# An antibody interface with a putative pre-16S rRNA nuclease

The target is a putative pre-16S rRNA nuclease from Pelagibacter ubique, possibly a single domain of the protein. The site considered here spans two helices, their neighboring loops and part of a strand.

Target sequence: MITIEDFKIKHTNKVRFIGLDLGSKRIGVSICDERQSIATPFKTINKTNTNELIDELKIIIKDNNIGGIIVGNPVNMDGSLGRSAQSVNDVASNISKSIDLPVILWDERLSTVGAFNLSSLLDVNVSKRVKTIDQNAAAFILQGAIDFLNN

Starting antibody Fv: VH: EVQLVESGGGLVQPGGSLRLSCAASGFTFSSYFMNWVRQAPGKGLEWVGEIRNKALSYVTHYAESVKGRFTISRDDSKNSLYLQMNSLKTEDTAVYYCARGPEYILSSGWYEDYFDPWGQGTTVTVSS VL: DIVMTQTPLSLSVTPGQPASISCKSSQSLLNSDGKTYLNWVLQKPGQSPQRLIYEVSKRFSGVPDRFSGSGSGTDFTLKISRVEAEDVGVYYCMQSRQHPTFGQGTKLEIK

Folding the sequences together gives this model.
């Protein structure tokens, strides 16, 4: 894994990023455009272990020209790392070792309100929003990160 | 019945090495984080370290007091947990307990909590 | 590491009387999932530790209802409404919000 500053220096504008939400019941995946300006929901992954997740991510990366991975970091409101953040760090570390792309943890404390607003902005009906809530959370994570990188 | 049985304790000189084993039965061993906790004579409990399950790729975490000297491993096909202790010090003298931690599933998160059950303990004495 | 501090370190109680043990943590034990990861563990003389209370106030299976836990944030209490002879041992608070850490222990004796 690398720092946000290193990622800002190393990334290119001709590749897409994916965002991962590991804190949901299912793993939410989002993707951004090649201009790295708009994050959108992409898919849901339901796997039991990190190696199976990595295998799926490799397919997504190849099929979609992915040049970086943003993982939501569920730190506690006081900034400390609880058990949720520890398990996410374990997964992100193994992704980083197995996939030759930049992997960044993004602090989810700044993202809670935006996930709901994103769903409302896209005019998604309530039933559909419930079914895609994991993907919406992943899109919020990715959007926060690309907004930071572009400012 | 859920059981954990430690073995491999003994007397060892400072700077020496020792390997502890913990045999598990009565539950799906591969689903759970597994831990070592120790208790020095007349003292309280001290967490030594943890090995995560297959879902988290068997990542290990250690107390600062043992980091770099102790290595935790597991063999899910044998329902066994191990503690390799190197560069032993007199302050490592303790009863060592094997203890079952939480279950973890990648898409669902954490289940259960620390610790149930505990083993009976095995005694390590580090003395010249 | 999260430091856990127990008071008192030793407690002598007449049978049938209440007992109370305080535990303080150096950081909040509230996690991002809304749960508070404070546990109580009992080690009876000559035995391995055993689970007593989890998530501040939830009794583990088989634990008598005379044991109760309370608290929030960084301040927690274990109460025994009527101490019995079988309650003798060392009581530890333990946090599991991060890698586990234990209090120093409180030795409960019958006088």
């Amino acid at each position: 894994m690398i720092t946000i500053e290193d990622f800002k220096i190393k990334h290119t504008n001709k590749v897409r990023f994916i965002g991962l939400d590991l804190g949901s019941k299912r793993i939410g995946v989002s993707i951004c455009d090649e201009r790295q300006s708009i994050a959108t929901p992409f898919k849901t992954i339901n796997k039991t272990n990190t190696n199976e997740l990595i295998d799926e991510l490799k397919i997504i990366i190849k099929d979609n020209n992915i040049g970086g991975i943003i993982v939501g970091n569920p730190v506690n409101m006081d900034g400390s790392l609880g058990r949720s953040a520890q398990s996410v760090n374990d997964v992100a570390s193994n992704i980083s070792k197995s996939i030759d792309l930049p992997v960044i943890l993004w602090d989810e404390r700044l993202s809670t309100v935006g996930a709901f607003n994103l769903s409302s902005l896209l005019d998604v009906n309530v039933s559909k929003r419930v079914k895609t809530i994991d993907q919406n959370a992943a899109a919020f994570i990715l959007q926060g990160a690309i907004d930071f990188l572009n400012n | 019945e859920v059981q954990l049985v430690e073995s491999g304790g003994g007397l060892v000189q400072p700077g020496g090495s020792l390997r502890l084993s913990c045999a598990a039965s009565g539950f799906t061993f591969s689903s759970y984080f597994m831990n070592w906790v120790r208790q020095a004579p007349g003292k309280g409990l001290e967490w030594v370290g943890e090995i995560r399950n297959k879902a988290l790729s068997y990542v290990t975490h250690y107390a600062e007091s043992v980091k770099g000297r102790f290595t935790i491993s597991r063999d899910d096909s044998k329902n066994s947990l191990y503690l390799q202790m190197n560069s032993l010090k007199t302050e490592d003298t303790a009863v060592y307990y094997c203890a079952r931690g939480p279950e973890y599933i990648l898409s669902s998160g954490w289940y259960e909590d620390y610790f149930d059950p505990w083993g009976q303990g095995t005694t390590v004495t580090v003395s010249s | 590491d999260i430091v856990m501090t127990q008071t008192p370190l030793s407690l002598s109680v007449t049978p049938g009387q209440p007992a109370s043990i305080s535990c303080k943590s150096s950081q909040s034990l509230l996690n991002s999932d809304g749960k508070t990861y404070l546990n109580w563990v009992l080690q009876k003389p000559g035995q391995s530790p055993q689970r007593l209370i989890y998530e501040v106030s939830k009794r583990f299976s088989g634990v008598p209802d005379r044991f109760s836990g309370s608290g929030s944030g960084t301040d927690f209490t274990l109460k025994i409404s009527r101490v019995e002879a079988e309650d003798v041992g060392v009581y530890y608070c333990m946090q599991s919000r991060q890698h586990p850490t234990f209090g120093q222990g409180t030795k409960l004796e019958i006088k």

All structures and outcomes below come from computation, not from laboratory measurement. Binder residues are marked HC (heavy chain) or LC (light chain), and unmarked residues belong to the target. Numbering is sequential along each chain and follows no antibody scheme. Each candidate is compared with the reference, the best design up to that point.

## The CDR-H2 loop

The first candidate carries HC Ser57Tyr. The starting design has no reliable placement on the target, so the serine has no assignable partners. The substitution is probably disfavored by the calculation. The tyrosine variant cannot be placed either, leaving no contacts to explain the result.

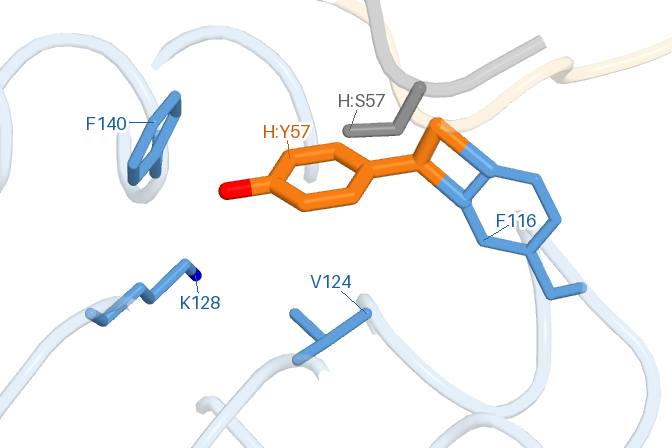
HC Ser57Tyr near target Phe116, Val124, Lys128 and Phe140, with the old binder overlaid on the new pose, the old side chain gray, the new one orange and target residues blue. The close-ups each come from a single predicted structure, whose polar contacts are dashed; the text follows the consensus of the predictions, so the two can differ.

HC Leu56Asn exchanges a hydrophobic side chain, also without assignable partners, for a polar amide. Predicted affinity probably decreases. The pose remains uncertain and offers no structural explanation.

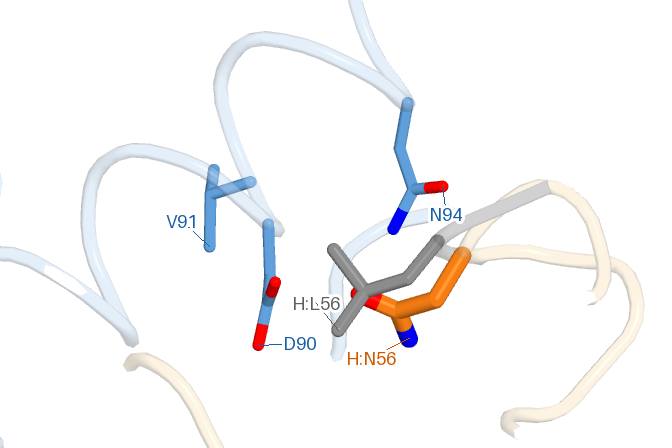
HC Leu56Asn with target Asp90, Val91 and Asn94, the old binder overlaid on the new pose.

HC Val59Thr replaces a methyl group with a hydroxyl, again where the original contacts are unknown. The modelled interface improves, and this candidate becomes the reference. A defined pose appears, with HC Thr59 resting against Asp90 and hydrogen-bonding to Asn94. Since valine and threonine have nearly the same shape, the hydroxyl is probably what suits this polar helix surface.

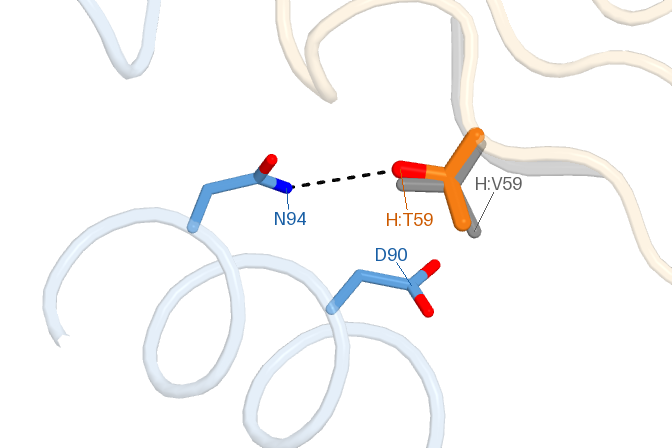
HC Val59Thr with target Asp90 and Asn94.

## Along the Arg83 to Asn94 helix

LC Asn31Glu alters a CDR-L1 residue that hydrogen-bonds to Ser84 and the backbone of Arg83. It is expected to reduce affinity and is not kept. The glutamate lies against Gly82 and Arg83, bonding to Asn76 and the backbones of Arg83 and Ser84. Elsewhere, however, HC Thr59 switches its bond from Asn94 to Asp90, HC His61 loses Asp90, and HC Leu106 leaves Lys47. The longer side chain may fit locally only by shifting the whole Fv.

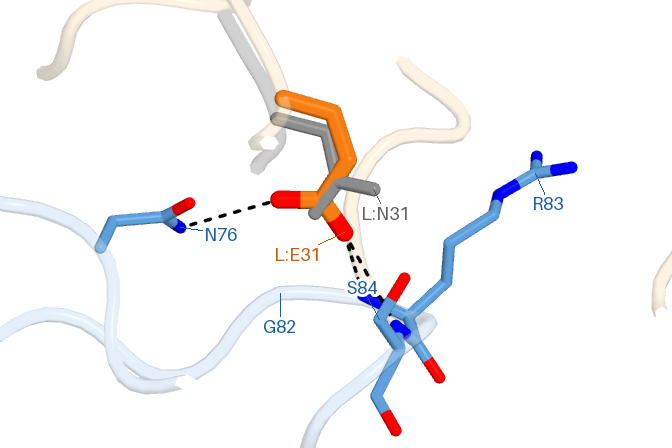
LC Asn31Glu with target Asn76, Gly82, Arg83 and Ser84.

HC Leu56Val shortens a side chain that leans on Asp90 in the reference. Predicted affinity decreases sharply, and the complex loses its defined pose. Taken with the asparagine variant, this suggests that both the reach and the nonpolar character of leucine matter.

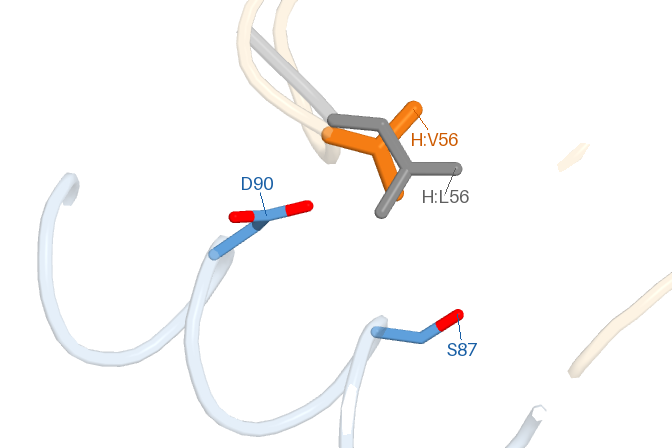
HC Leu56Val with target Ser87 and Asp90, the old binder overlaid on the new pose.

In CDR-L3, LC His99Gln replaces a histidine that only grazes Gln86. The calculation strongly disfavors it and yields no dependable placement. So light a contact does not explain the loss, although the ring might help support the loop.

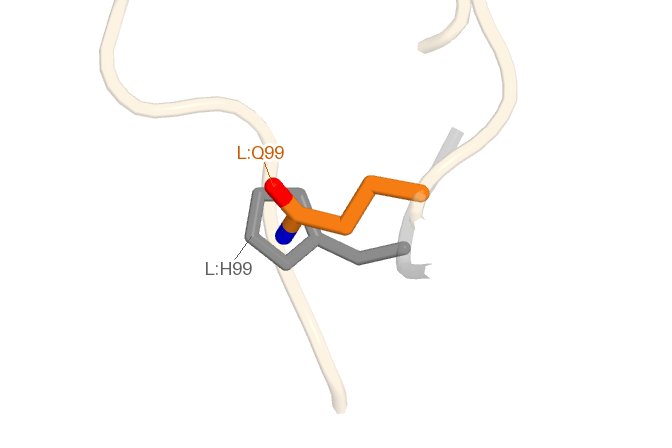
LC His99Gln, with no target residue near enough to be drawn.

HC Thr59Ile replaces the threonine that touches Asp90 and bonds to Asn94. The modelled interface deteriorates greatly, with no settled pose. Isoleucine, like valine, is β-branched but lacks a hydroxyl, which supports a preference for a small polar group here.

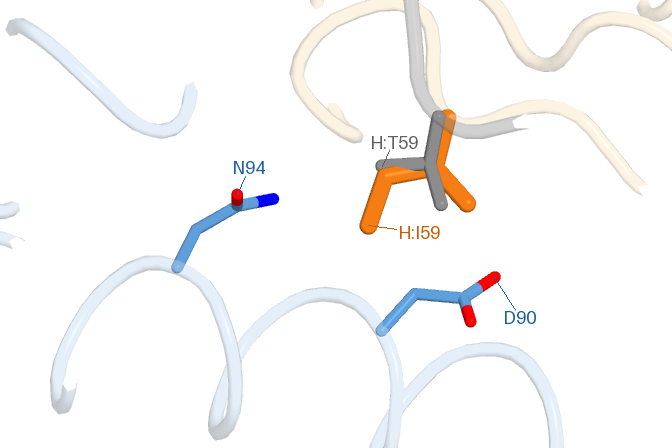
HC Thr59Ile with target Asp90 and Asn94.

LC Asn31Asp puts a charge in place of the amide that bonds to Ser84 and the Arg83 backbone. Predicted affinity increases, and the substitution joins the reference. The aspartate sits against Gly82 and Arg83 and bonds to the Ser84 side chain and the backbones of Arg83 and Ser84. LC Ser32 trades Ser84 for the backbone of Pro74, while the bonds from HC Thr59 to Asn94 and HC His61 to Asp90 drop out.

A carboxylate generally suits the exposed backbone NH groups at the start of a helix. Given the glutamate result, the benefit here seems to require a short side chain as well.

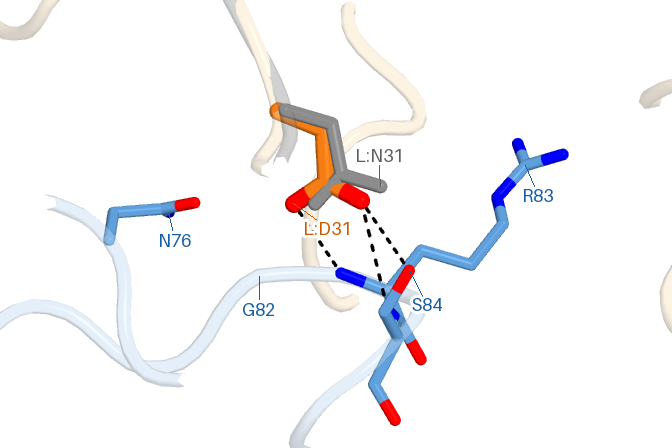
LC Asn31Asp with target Asn76, Gly82, Arg83 and Ser84.

## CDR-L3 and CDR-H3 around Arg83

LC Ser96Gln enlarges a residue that hydrogen-bonds to Arg83 through its backbone and its hydroxyl. It is expected to reduce affinity substantially. No reliable pose remains, perhaps because glutamine is too long for the space beside the arginine.

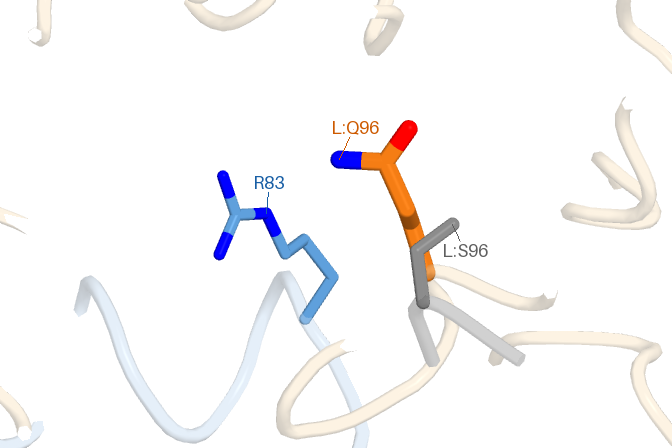
LC Ser96Gln with target Arg83.

The next candidate combines HC Gly109Tyr + HC Glu112Asn + HC Asp113Trp in CDR-H3. The glycine has no persistent target partner, the glutamate just brushes Arg83, and the aspartate forms a salt bridge with Arg83. The combination is strongly disfavored by the calculation, and its placement is unresolved. Loss of the salt bridge and added aromatic bulk are plausible causes, but their effects cannot be separated.

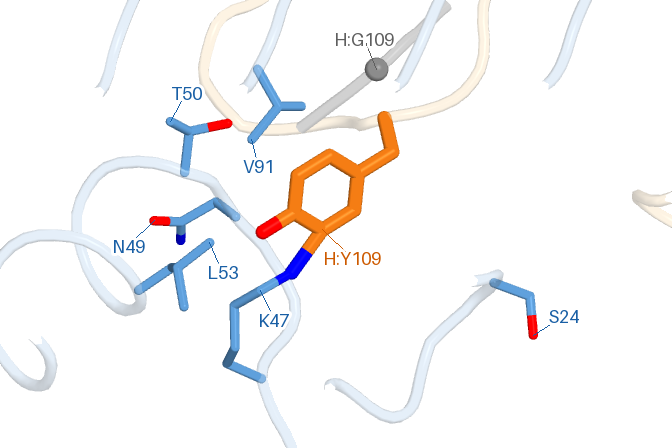
HC Gly109Tyr with target Ser24, Lys47, Asn49, Thr50, Leu53 and Val91, the old binder overlaid on the new pose.

Another candidate combines HC Ser107Gly + HC Glu112Gly + LC Arg97Ile. In the reference, HC Ser107 hydrogen-bonds to the Lys47 backbone, HC Glu112 skims Arg83, and LC Arg97 bonds to Ser80 and, backbone to backbone, to Arg83. The modelled interface improves greatly, and all three substitutions are carried forward.

The new residues bond through their main chains: HC Gly107 to the Lys25 backbone, HC Gly112 to Arg83, and LC Ile97 to Gln86. HC Ser57 gains a bond to Asn51, and HC Thr59 and HC His61 regain Asn94 and Asp90, respectively. Contacts are lost between HC Ile105 and Thr48, HC Leu106 and Lys47, and LC Asp31 and the Ser84 side chain. The glycines may let CDR-H3 adopt a better-fitting shape, but no single substitution can be credited.

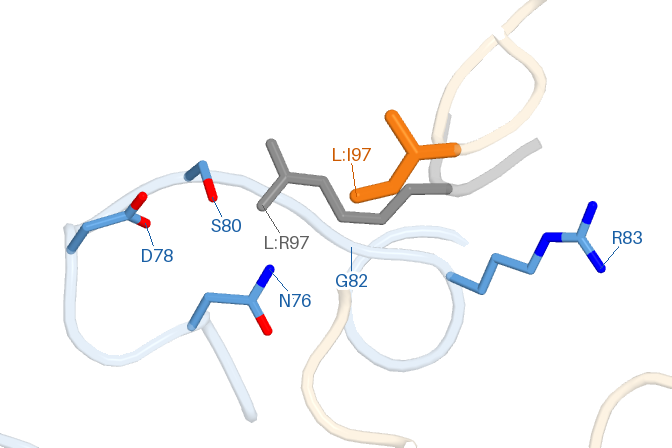
LC Arg97Ile with target Asn76, Asp78, Ser80, Gly82 and Arg83.

## The surface around Gln86 and Ser87

HC Trp110Tyr changes a ring that covers Arg83 and Ser87 and hydrogen-bonds to Ser87 and the Arg83 backbone. Predicted affinity decreases, so tryptophan stays. Tyrosine preserves these interactions except the bond to Ser87. New packing appears between HC Lys54 and Asn49, HC Ile105 and Thr48, and HC Tyr114 and Arg83, but HC Ser57, HC Thr59 and HC His61 lose their bonds to Asn51, Asn94 and Asp90. The indole may hold the heavy chain at an angle that suits those polar contacts.

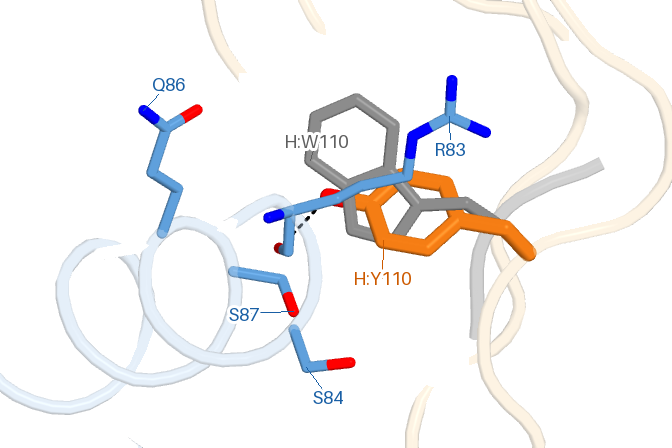
HC Trp110Tyr with target Arg83, Ser84, Gln86 and Ser87.

HC Leu56Ser + HC Gly107Ser + LC Ile97Arg replaces the leucine now resting on Ser87, along with the glycine and isoleucine whose backbones bond to Lys25 and Gln86. The modelled interface deteriorates severely, leaving no trustworthy pose. This agrees with the other replacements of HC Leu56, although either return to a starting residue could also contribute.

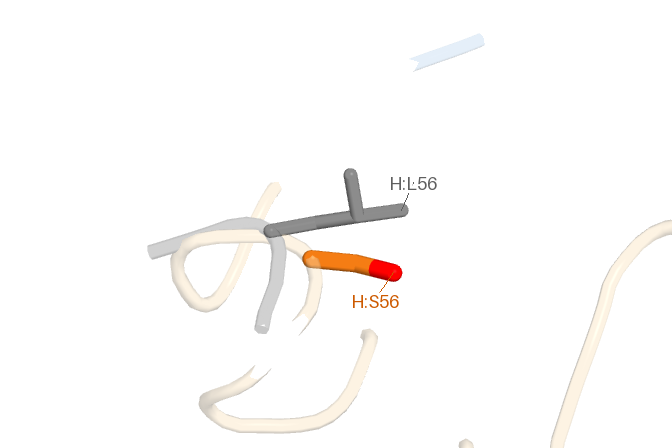
HC Leu56Ser, with the old binder overlaid on the new pose and no target residue near enough to be drawn.

LC Gln98Tyr replaces a glutamine that bonds to the Leu81 backbone and lies against Gln86. The calculation slightly favors it, and it becomes the reference. Tyrosine gives up that bond and rests against Leu81 and Gln86. HC Arg52 gains a bond to Gln86, HC Trp110 now touches Gln86, and LC Ser96 picks up a side-chain bond to Arg83. The broad ring probably covers this partly nonpolar patch a little better.

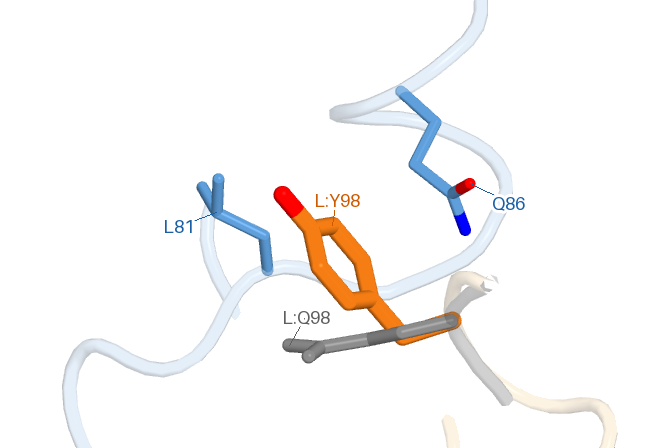
LC Gln98Tyr with target Leu81 and Gln86.

## The interface as a whole

The best design of the series carries HC Val59Thr + HC Ser107Gly + HC Glu112Gly + LC Asn31Asp + LC Arg97Ile + LC Gln98Tyr. Its modelled pose is well defined, and the calculation favors it far above the start.

Final sequence: VH: EVQLVESGGGLVQPGGSLRLSCAASGFTFSSYFMNWVRQAPGKGLEWVGEIRNKALSYTTHYAESVKGRFTISRDDSKNSLYLQMNSLKTEDTAVYYCARGPEYILGSGWYGDYFDPWGQGTTVTVSS VL: DIVMTQTPLSLSVTPGQPASISCKSSQSLLDSDGKTYLNWVLQKPGQSPQRLIYEVSKRFSGVPDRFSGSGSGTDFTLKISRVEAEDVGVYYCMQSIYHPTFGQGTKLEIK

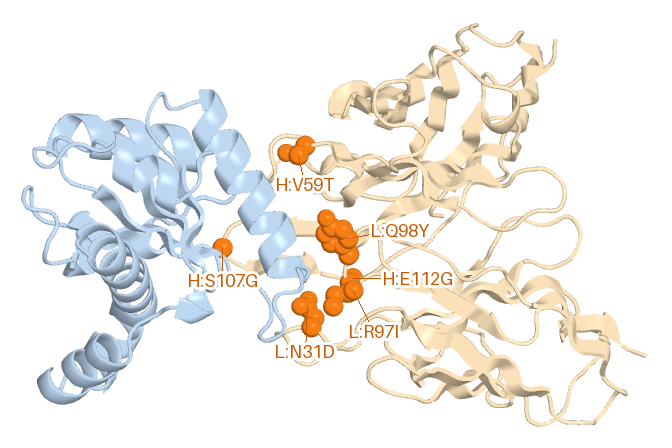
The whole final complex, with the target pale blue, the binder pale orange and side chains that differ from the start as orange spheres.

The predictions favor a binder that surrounds Arg83, with a salt bridge from HC Asp113, aromatic cover from HC Trp110 and LC Tyr37, a small hydroxyl at LC Ser96 and a short carboxylate at LC Asp31. Along the same helix, they favor leucine at HC position 56 and threonine at HC position 59, while HC Arg52 and HC His61 engage Asp90. Beside the helix, HC Leu106 supplies a nonpolar side chain against Ile27, Thr48, Asn49 and Leu53. HC Gly107, HC Gly112 and LC Ile97 are favored as a set, and LC Tyr98 adds a small predicted gain.

The predictions argue against longer side chains at LC positions 31 and 96, nonpolar ones at HC position 59, and shorter or polar ones at HC position 56. They also disfavor tyrosine in place of HC Trp110 and the bulky CDR-H3 combination that removes the salt bridge. They favor keeping LC His99, even though it makes little direct contact with the target.